Mutating a minibinder against the bacterial protein BWY75_00508

The binder covers a surface of the UPF0102 protein BWY75_00508 where arginine-rich helical segments lie beside strands and loops bearing hydrophobic side chains. All structures and binding outcomes described here are computed, not measured.

Target sequence: MKETVIAKKRRLSPASTGEDLAALYLEEKGACLLERNFRVGKRCEIDIIAILEEADGKPHRDAKRTRYLTFVEVKTRRYETDPGAIEHTGLQAISRDKRQKIRLGALSYLEKLRKEPLPAHLGKSESLFLPLRFDLVLVDLQLSREAMQEFLKENDTTALKKAARIKHFEAIF

Starting binder, 82 residues: MKKKFDKFEKELKKLIDEVEKEIKEKGNDPEYEKMLDYLENILMQLDFLRKDKDHSDEDKLKFLEALRRLFERIYRKYKKNQ

Predicted complex (target, then binder):
Amino acid sequence: MKETVIAKKRRLSPASTGEDLAALYLEEKGACLLERNFRVGKRCEIDIIAILEEADGKPHRDAKRTRYLTFVEVKTRRYETDPGAIEHTGLQAISRDKRQKIRLGALSYLEKLRKEPLPAHLGKSESLFLPLRFDLVLVDLQLSREAMQEFLKENDTTALKKAARIKHFEAIF
Amino acid sequence: MKKKFDKFEKELKKLIDEVEKEIKEKGNDPEYEKMLDYLENILMQLDFLRKDKDHSDEDKLKFLEALRRLFERIYRKYKKNQ
Repeated sequence: MKETVIAKKRRLSPASTGEDLAALYLEEKGACLLERNFRVGKRCEIDIIAILEEADGKPHRDAKRTRYLTFVEVKTRRYETDPGAIEHTGLQAISRDKRQKIRLGALSYLEKLRKEPLPAHLGKSESLFLPLRFDLVLVDLQLSREAMQEFLKENDTTALKKAARIKHFEAIF
Repeated sequence: MKKKFDKFEKELKKLIDEVEKEIKEKGNDPEYEKMLDYLENILMQLDFLRKDKDHSDEDKLKFLEALRRLFERIYRKYKKNQ
């Protein structure tokens, strides 16, 4: 056993690493992360819940920004050769059955917000009056299987971030 | 107040019917499928808010109308660019 006695990090998988990278990506884009791995029952899990702001299609400097309660699905893929432009992956990545389960999870989160409203700077007085948005973040890791295993074992997030290409599909449903 | 929520629901279902008609006439279009999903999301929020006792019906309806108007803007823009 070569691990240090004290600071054993949680064990990483490709999926959990992808979620970490997606969370970093969203934060860099200005998202406010509210939850990770929000679970309801056995089959309902939402990978990331966040507040994102978007300008409402405006050209004016006075346009209001709309805050969206955003439910994010994260898909992580590992490959050794560039998969090219798989342009339909975002549209086809979430089955109809999965979308319905995500909606049920979103309802459960709305129930949580009814009991525990968001802080005032995030819309406390309007916690239930946020438009909903369902996004996909695709995390493509260009790594050999062996390199992936090594980086996961060592929790080498910097190396994983370098290998990552992230595509963000906004409002896919 | 129940009557106003029923009216909103009826208007929303008319939009659903309109989008479904576009799909039938023009074939499957991923953007119209997303628009149906968006309308389903508004229906979900409507059903949730109808049962909520912590907010006024006026505020709920004002918010729901804002969601419908946002959808209509997206829908009309897309339809023009067809």

The binder meets this surface with its second and third helices and the loop between them. Each step makes two mutations in the template, the best design so far, and is judged against it.

Step 1 introduces N41R and L67V. N41, in helix 2, hydrogen-bonds to target R103 and touches F134; L67, in helix 3, rests on target P131. Predicted binding is greatly reduced, and no reliable pose emerges. A long, positive side chain beside R103 may be to blame, though valine could also contribute.

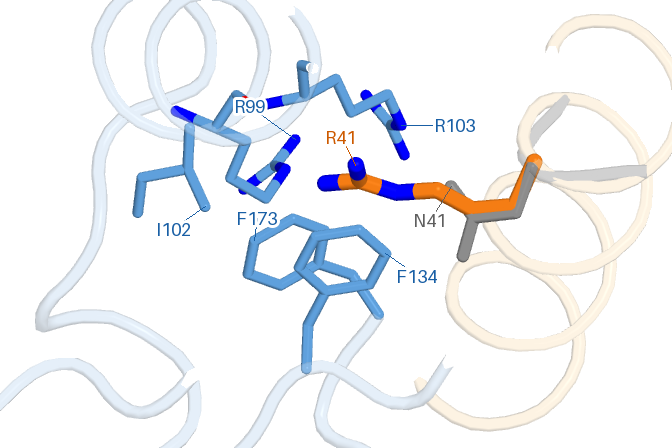
N41R overlaid on the template pose near target R103 and F134, with the old side chain gray, the new orange and target residues blue. In every panel, a dashed line is a polar contact in that particular model; the text counts only contacts that most of the models share.

Step 2 combines D37I and E40Q in helix 2. D37 forms salt bridges with target R99 and R103 and touches F173, while E40 lies against R103. Predicted affinity decreases sharply. The pose shifts and neither new residue holds a contact, perhaps because two negative charges facing the arginines vanish together.

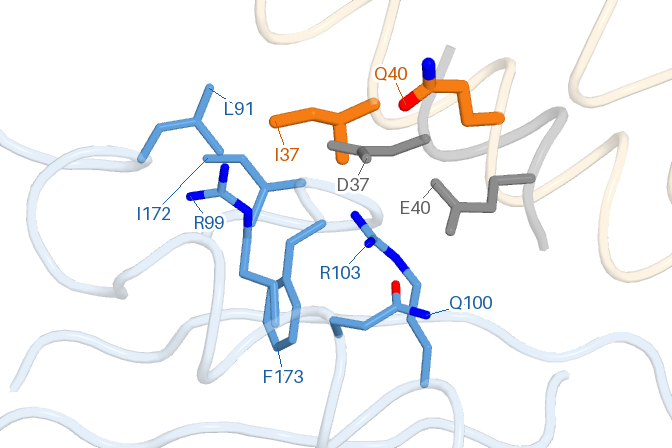
D37I and E40Q near target R99, R103 and F173.

Step 3 pairs D37E, at the same salt bridges, with F63E in helix 3, where phenylalanine covers target F129, L130 and P131. Predicted binding is reduced. E37 keeps both bridges and reaches target L91, but E63 retains only F129. Placing a charge on that hydrophobic loop is the likelier cost.

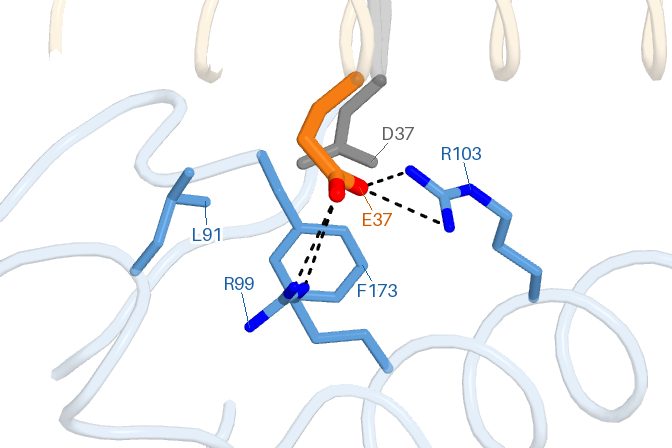
D37E with target L91, R99, R103 and F173.

Step 4 makes Q45N and L67H. Q45, in helix 2, hydrogen-bonds to the backbone of target L130 and touches L132; L67 sits on P131. Predicted affinity falls steeply, leaving the pose uncertain. Asparagine may be too short to reach the backbone, and histidine too polar for the proline.

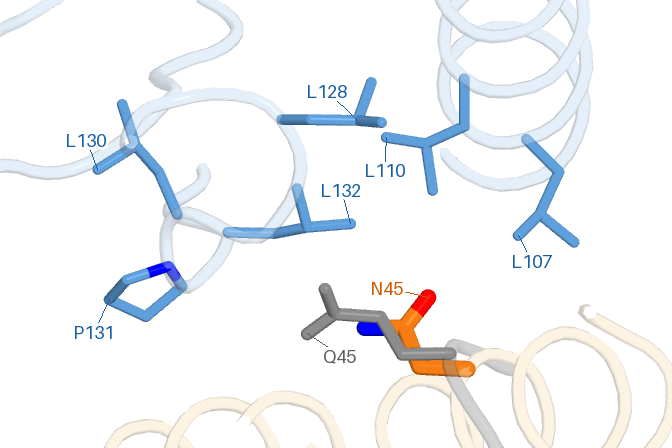
Q45N with target L130, P131 and L132.

Step 5 brings E40K, beside target R103, and L70T, where a helix 3 leucine leans on target Y68. The result is a large decrease in predicted affinity. The binder sits differently, with neither new residue steadily engaged. Repulsion between lysine and the arginines is a plausible cause.

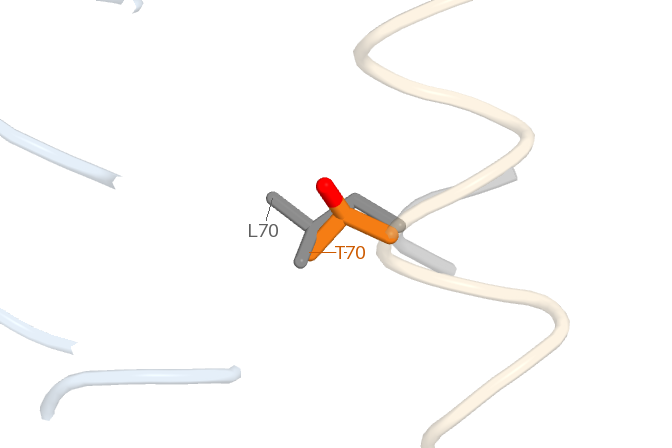
L70T, with the template overlaid on the variant's pose and no target residue near enough to draw.

Step 6 tests D52F, at a loop position grazing target R114 and L128, and R73A, at a helix 3 position without stable contacts. Predicted binding is strongly reduced. F52 lies against R114, and binder K60 leaves target F129. Losing an acid near R114 may matter, but the contacts explain little.

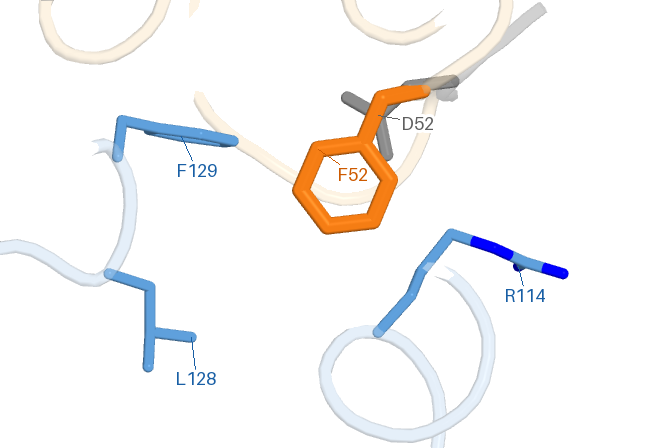
D52F with target R114, L128 and F129.

Step 7 joins F5A, in helix 1 and without a steady target contact, to L70E, facing target Y68. Predicted affinity decreases substantially. E70 only brushes Y68, and A5 makes no lasting contact. Removing the large ring might loosen the binder's own fold, although the two effects cannot be separated.

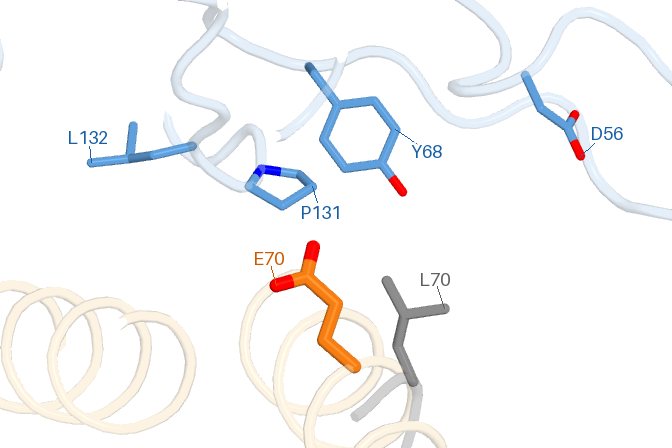
L70E with target Y68, P131 and L132.

Step 8 applies Y38Q and N41T in helix 2. Y38 has no consistent partner, and N41 contacts target R103 and F134. Predicted binding is improved, and this variant becomes the template. Q38 meets target F173, while T41 settles on L132 and F134, which probably suit its methyl group. Nearby, binder E33 gains a salt bridge to target R99, and binder K34 a hydrogen bond to the backbone of A171. Neither mutation can be credited alone.

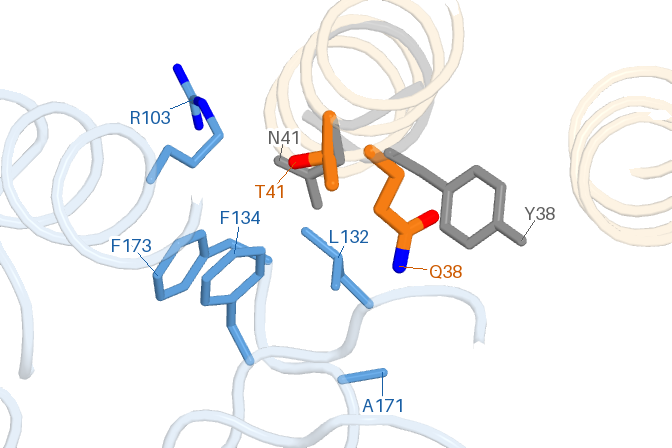
N41T and Y38Q with target R103, L132, F134 and F173.

Step 9 makes K53R in the loop, where lysine skims target R114, and F63Y, whose ring now touches only target F129. Predicted binding is essentially unchanged, so the template stays. R53 finds no steady partner and Y63 keeps F129, as might be expected of two conservative substitutions.

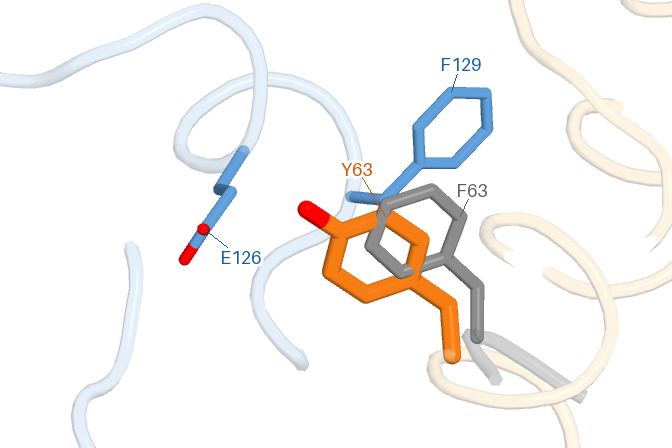
F63Y with target E126 and F129.

Step 10 introduces E33L and Q38V in helix 2. E33 forms salt bridges with target R96 and R99, and Q38 rests on F173. Predicted affinity decreases. L33 scarcely reaches target L91, V38 keeps F173, and binder K34 and Q45 lose their bonds to the target backbone. The nonpolar replacements seem to offer too little for the polar contacts lost.

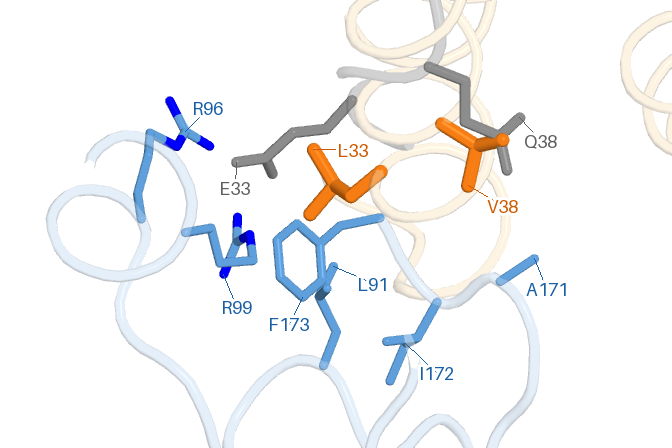
Q38V and E33L with target L91, R96, R99 and F173.

Step 11 combines D37L and D52Y, replacing aspartates that pair with target R99 and R103, and with R114, respectively. Predicted binding is reduced. L37 touches target L91, R99 and F173 and bonds to R103 through backbone, while Y52 lies on R114. This packing apparently fails to offset losing charge pairs at both sites.

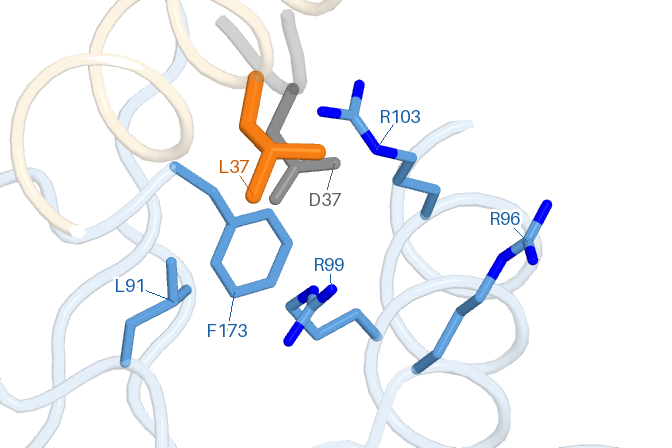
D37L with target L91, R99, R103 and F173.

Step 12 tests F48Y and F63M. F48, in helix 2, spans target L107, L110, E111, R114 and L128, whereas F63 touches F129. Predicted affinity increases, and both mutations are carried forward. Y48 keeps only L110, but M63 covers F129, L130 and P131. Flexible methionine may follow this loop more closely, although its effect is not isolated.

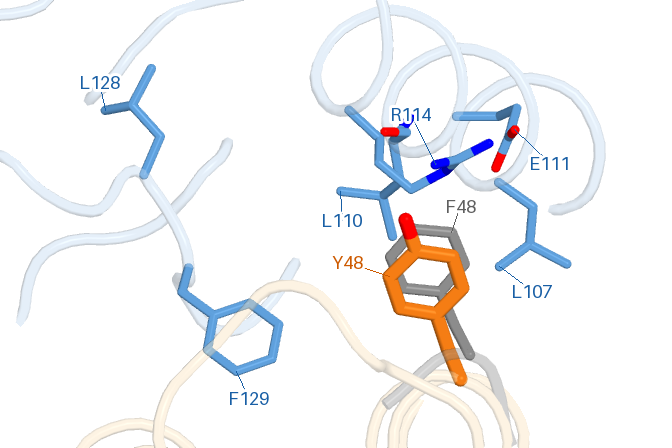
F48Y with target L107, L110, E111 and R114.

Step 13 makes Q45L and D54S. Q45 now hydrogen-bonds to the backbone of target L130 and L132, and the binder's loop residue D54 pairs with target R114. Predicted binding is severely reduced, and the binder cannot be placed with confidence. Leucine cannot form those hydrogen bonds, nor serine the salt bridge; either loss could be responsible.

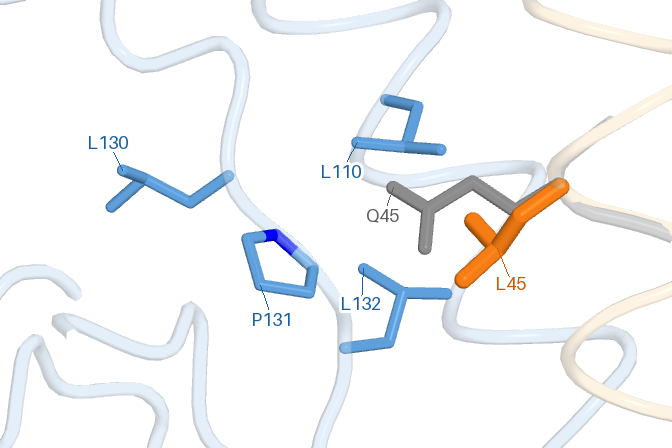
Q45L overlaid on the template pose near target L130, P131 and L132.

Step 14 pairs D37G, at the bridges to target R99 and R103, with R69H in helix 3, where arginine has no regular partner. Predicted affinity is about the same, and the template is retained. G37 makes a backbone hydrogen bond with R103, and H69 stays unengaged. Binder E40 gains a salt bridge to target R96 and T41 a hydrogen bond to R103, so neighbours may compensate for the missing aspartate.

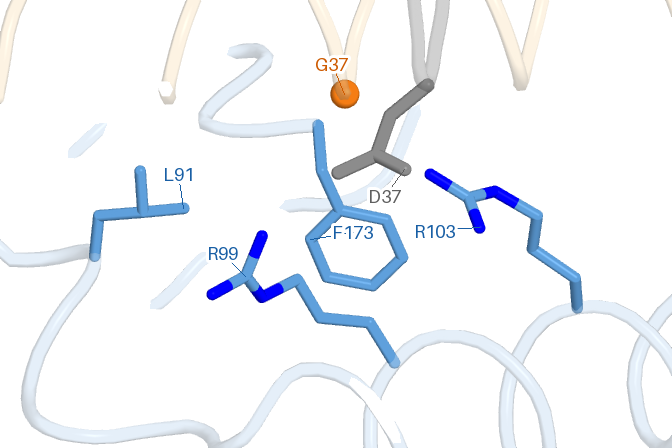
D37G with target R99, R103 and F173.

Step 15 brings H55S and R73Y. H55, in the loop, lies on target F129, and R73 now forms a salt bridge with target E54. Predicted affinity decreases greatly. S55 hardly reaches F129 and Y73 holds no contact, suggesting that the ring, the charge pair or both help secure the binder.

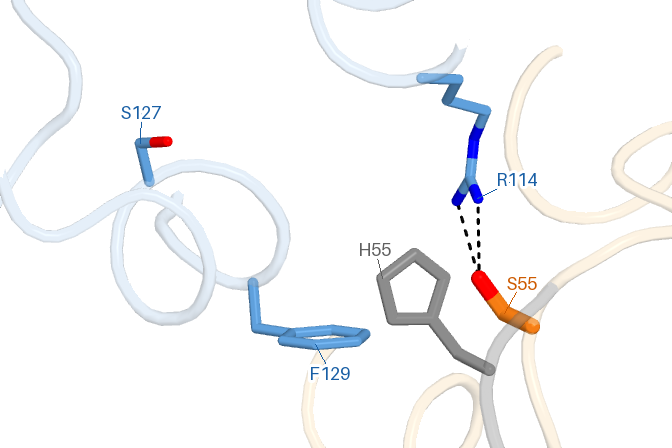
H55S with target R114, S127 and F129.

Step 16 introduces Q38N and Y48Q. Q38 touches target F173 and now bonds to the backbone of A171; Y48 rests on target L110. Predicted binding is much reduced. N38 keeps F173 without the hydrogen bond, and Q48 touches L107 instead of L110. The shorter amide probably lacks reach, while glutamine may cover the leucines poorly.

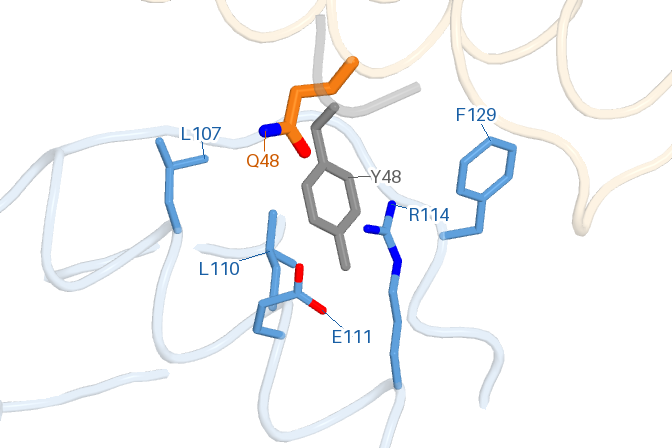
Y48Q with target L107, L110, E111 and R114.

Step 17 combines T41Y, where threonine sits on target L132 and F134, with R69D, at a position lacking steady contacts. Predicted affinity drops heavily, and no dependable pose is found. As with arginine earlier, position 41 may lack room for a large side chain, though the charge reversal could also matter.

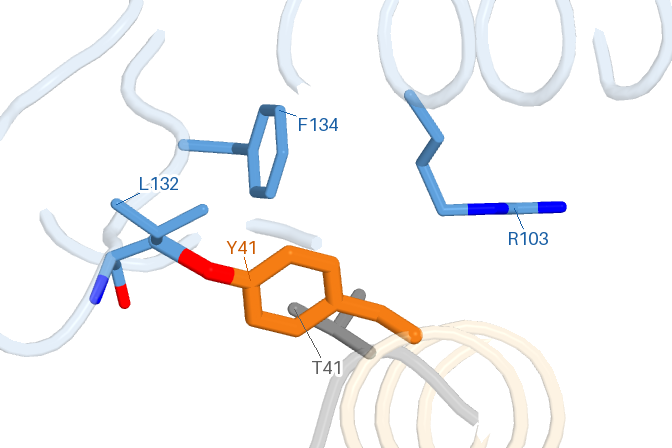
T41Y with target R103, L132 and F134.

Step 18 makes Y48F, on target L110, and L70E, on target Y68. Predicted binding is effectively unchanged, and the template stands. F48 regains L107, E111 and R114, and E70 hydrogen-bonds to Y68 and touches P131, while binder M63 loses target L130 and P131. Glutamate thus appears tolerable here, which casts suspicion on F5A in step 7, although the templates differ.

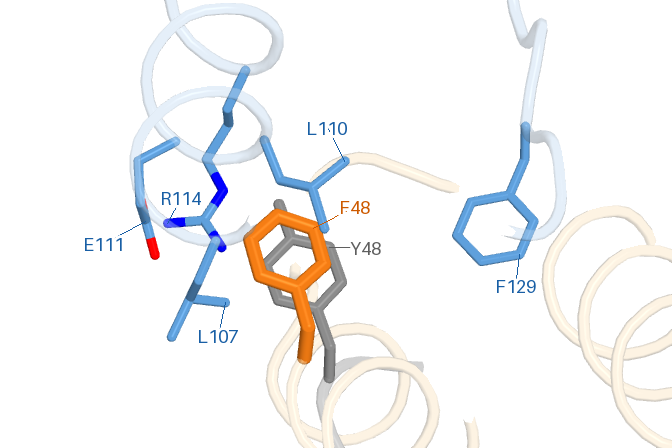
Y48F with target L107, L110, E111 and R114.

The best design overall comes from step 12 and carries Y38Q, N41T, F48Y and F63M. Its predicted binding is greatly improved over the start, and its interface is modelled with confidence.

Final binder: MKKKFDKFEKELKKLIDEVEKEIKEKGNDPEYEKMLDQLETILMQLDYLRKDKDHSDEDKLKMLEALRRLFERIYRKYKKNQ

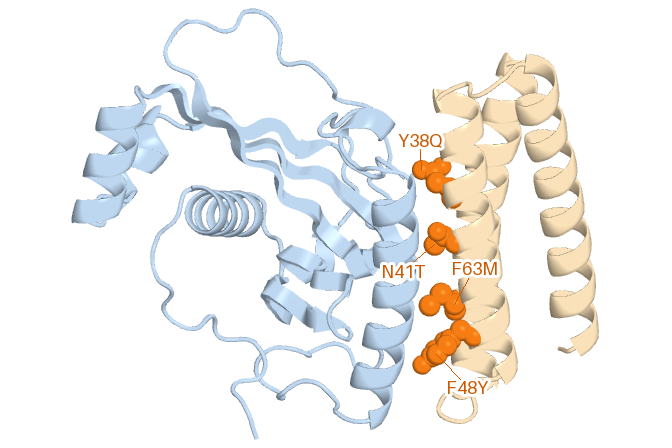
The final complex, with the target pale blue, the binder pale orange and side chains that differ from the start as orange spheres.

Although paired mutations leave individual contributions uncertain, the predictions favor a helix 2 that matches each patch it crosses. Acids at binder positions 33, 37 and 40 face target R99 and R103, though D37 can be spared when its neighbours remain. Glutamines at 38 and 45 reach the target backbone, and a small threonine at 41 fits against target L132 and F134. M44 and an aromatic residue at 48 cover target L107 and L110. Binder L49, H55 and an uncharged residue at 63, methionine in the best design, gather around target F129. At the edges, binder D54 pairs with target R114, and binder R73 with target E54.

The predictions argue against bulk at binder position 41, shortening either glutamine, a positive charge at 40, an acid at 63, and removing several acids at once. Rings at 52, replacements for L67 and the loss of F5 appear only in variants with weaker predicted binding, and also warrant caution.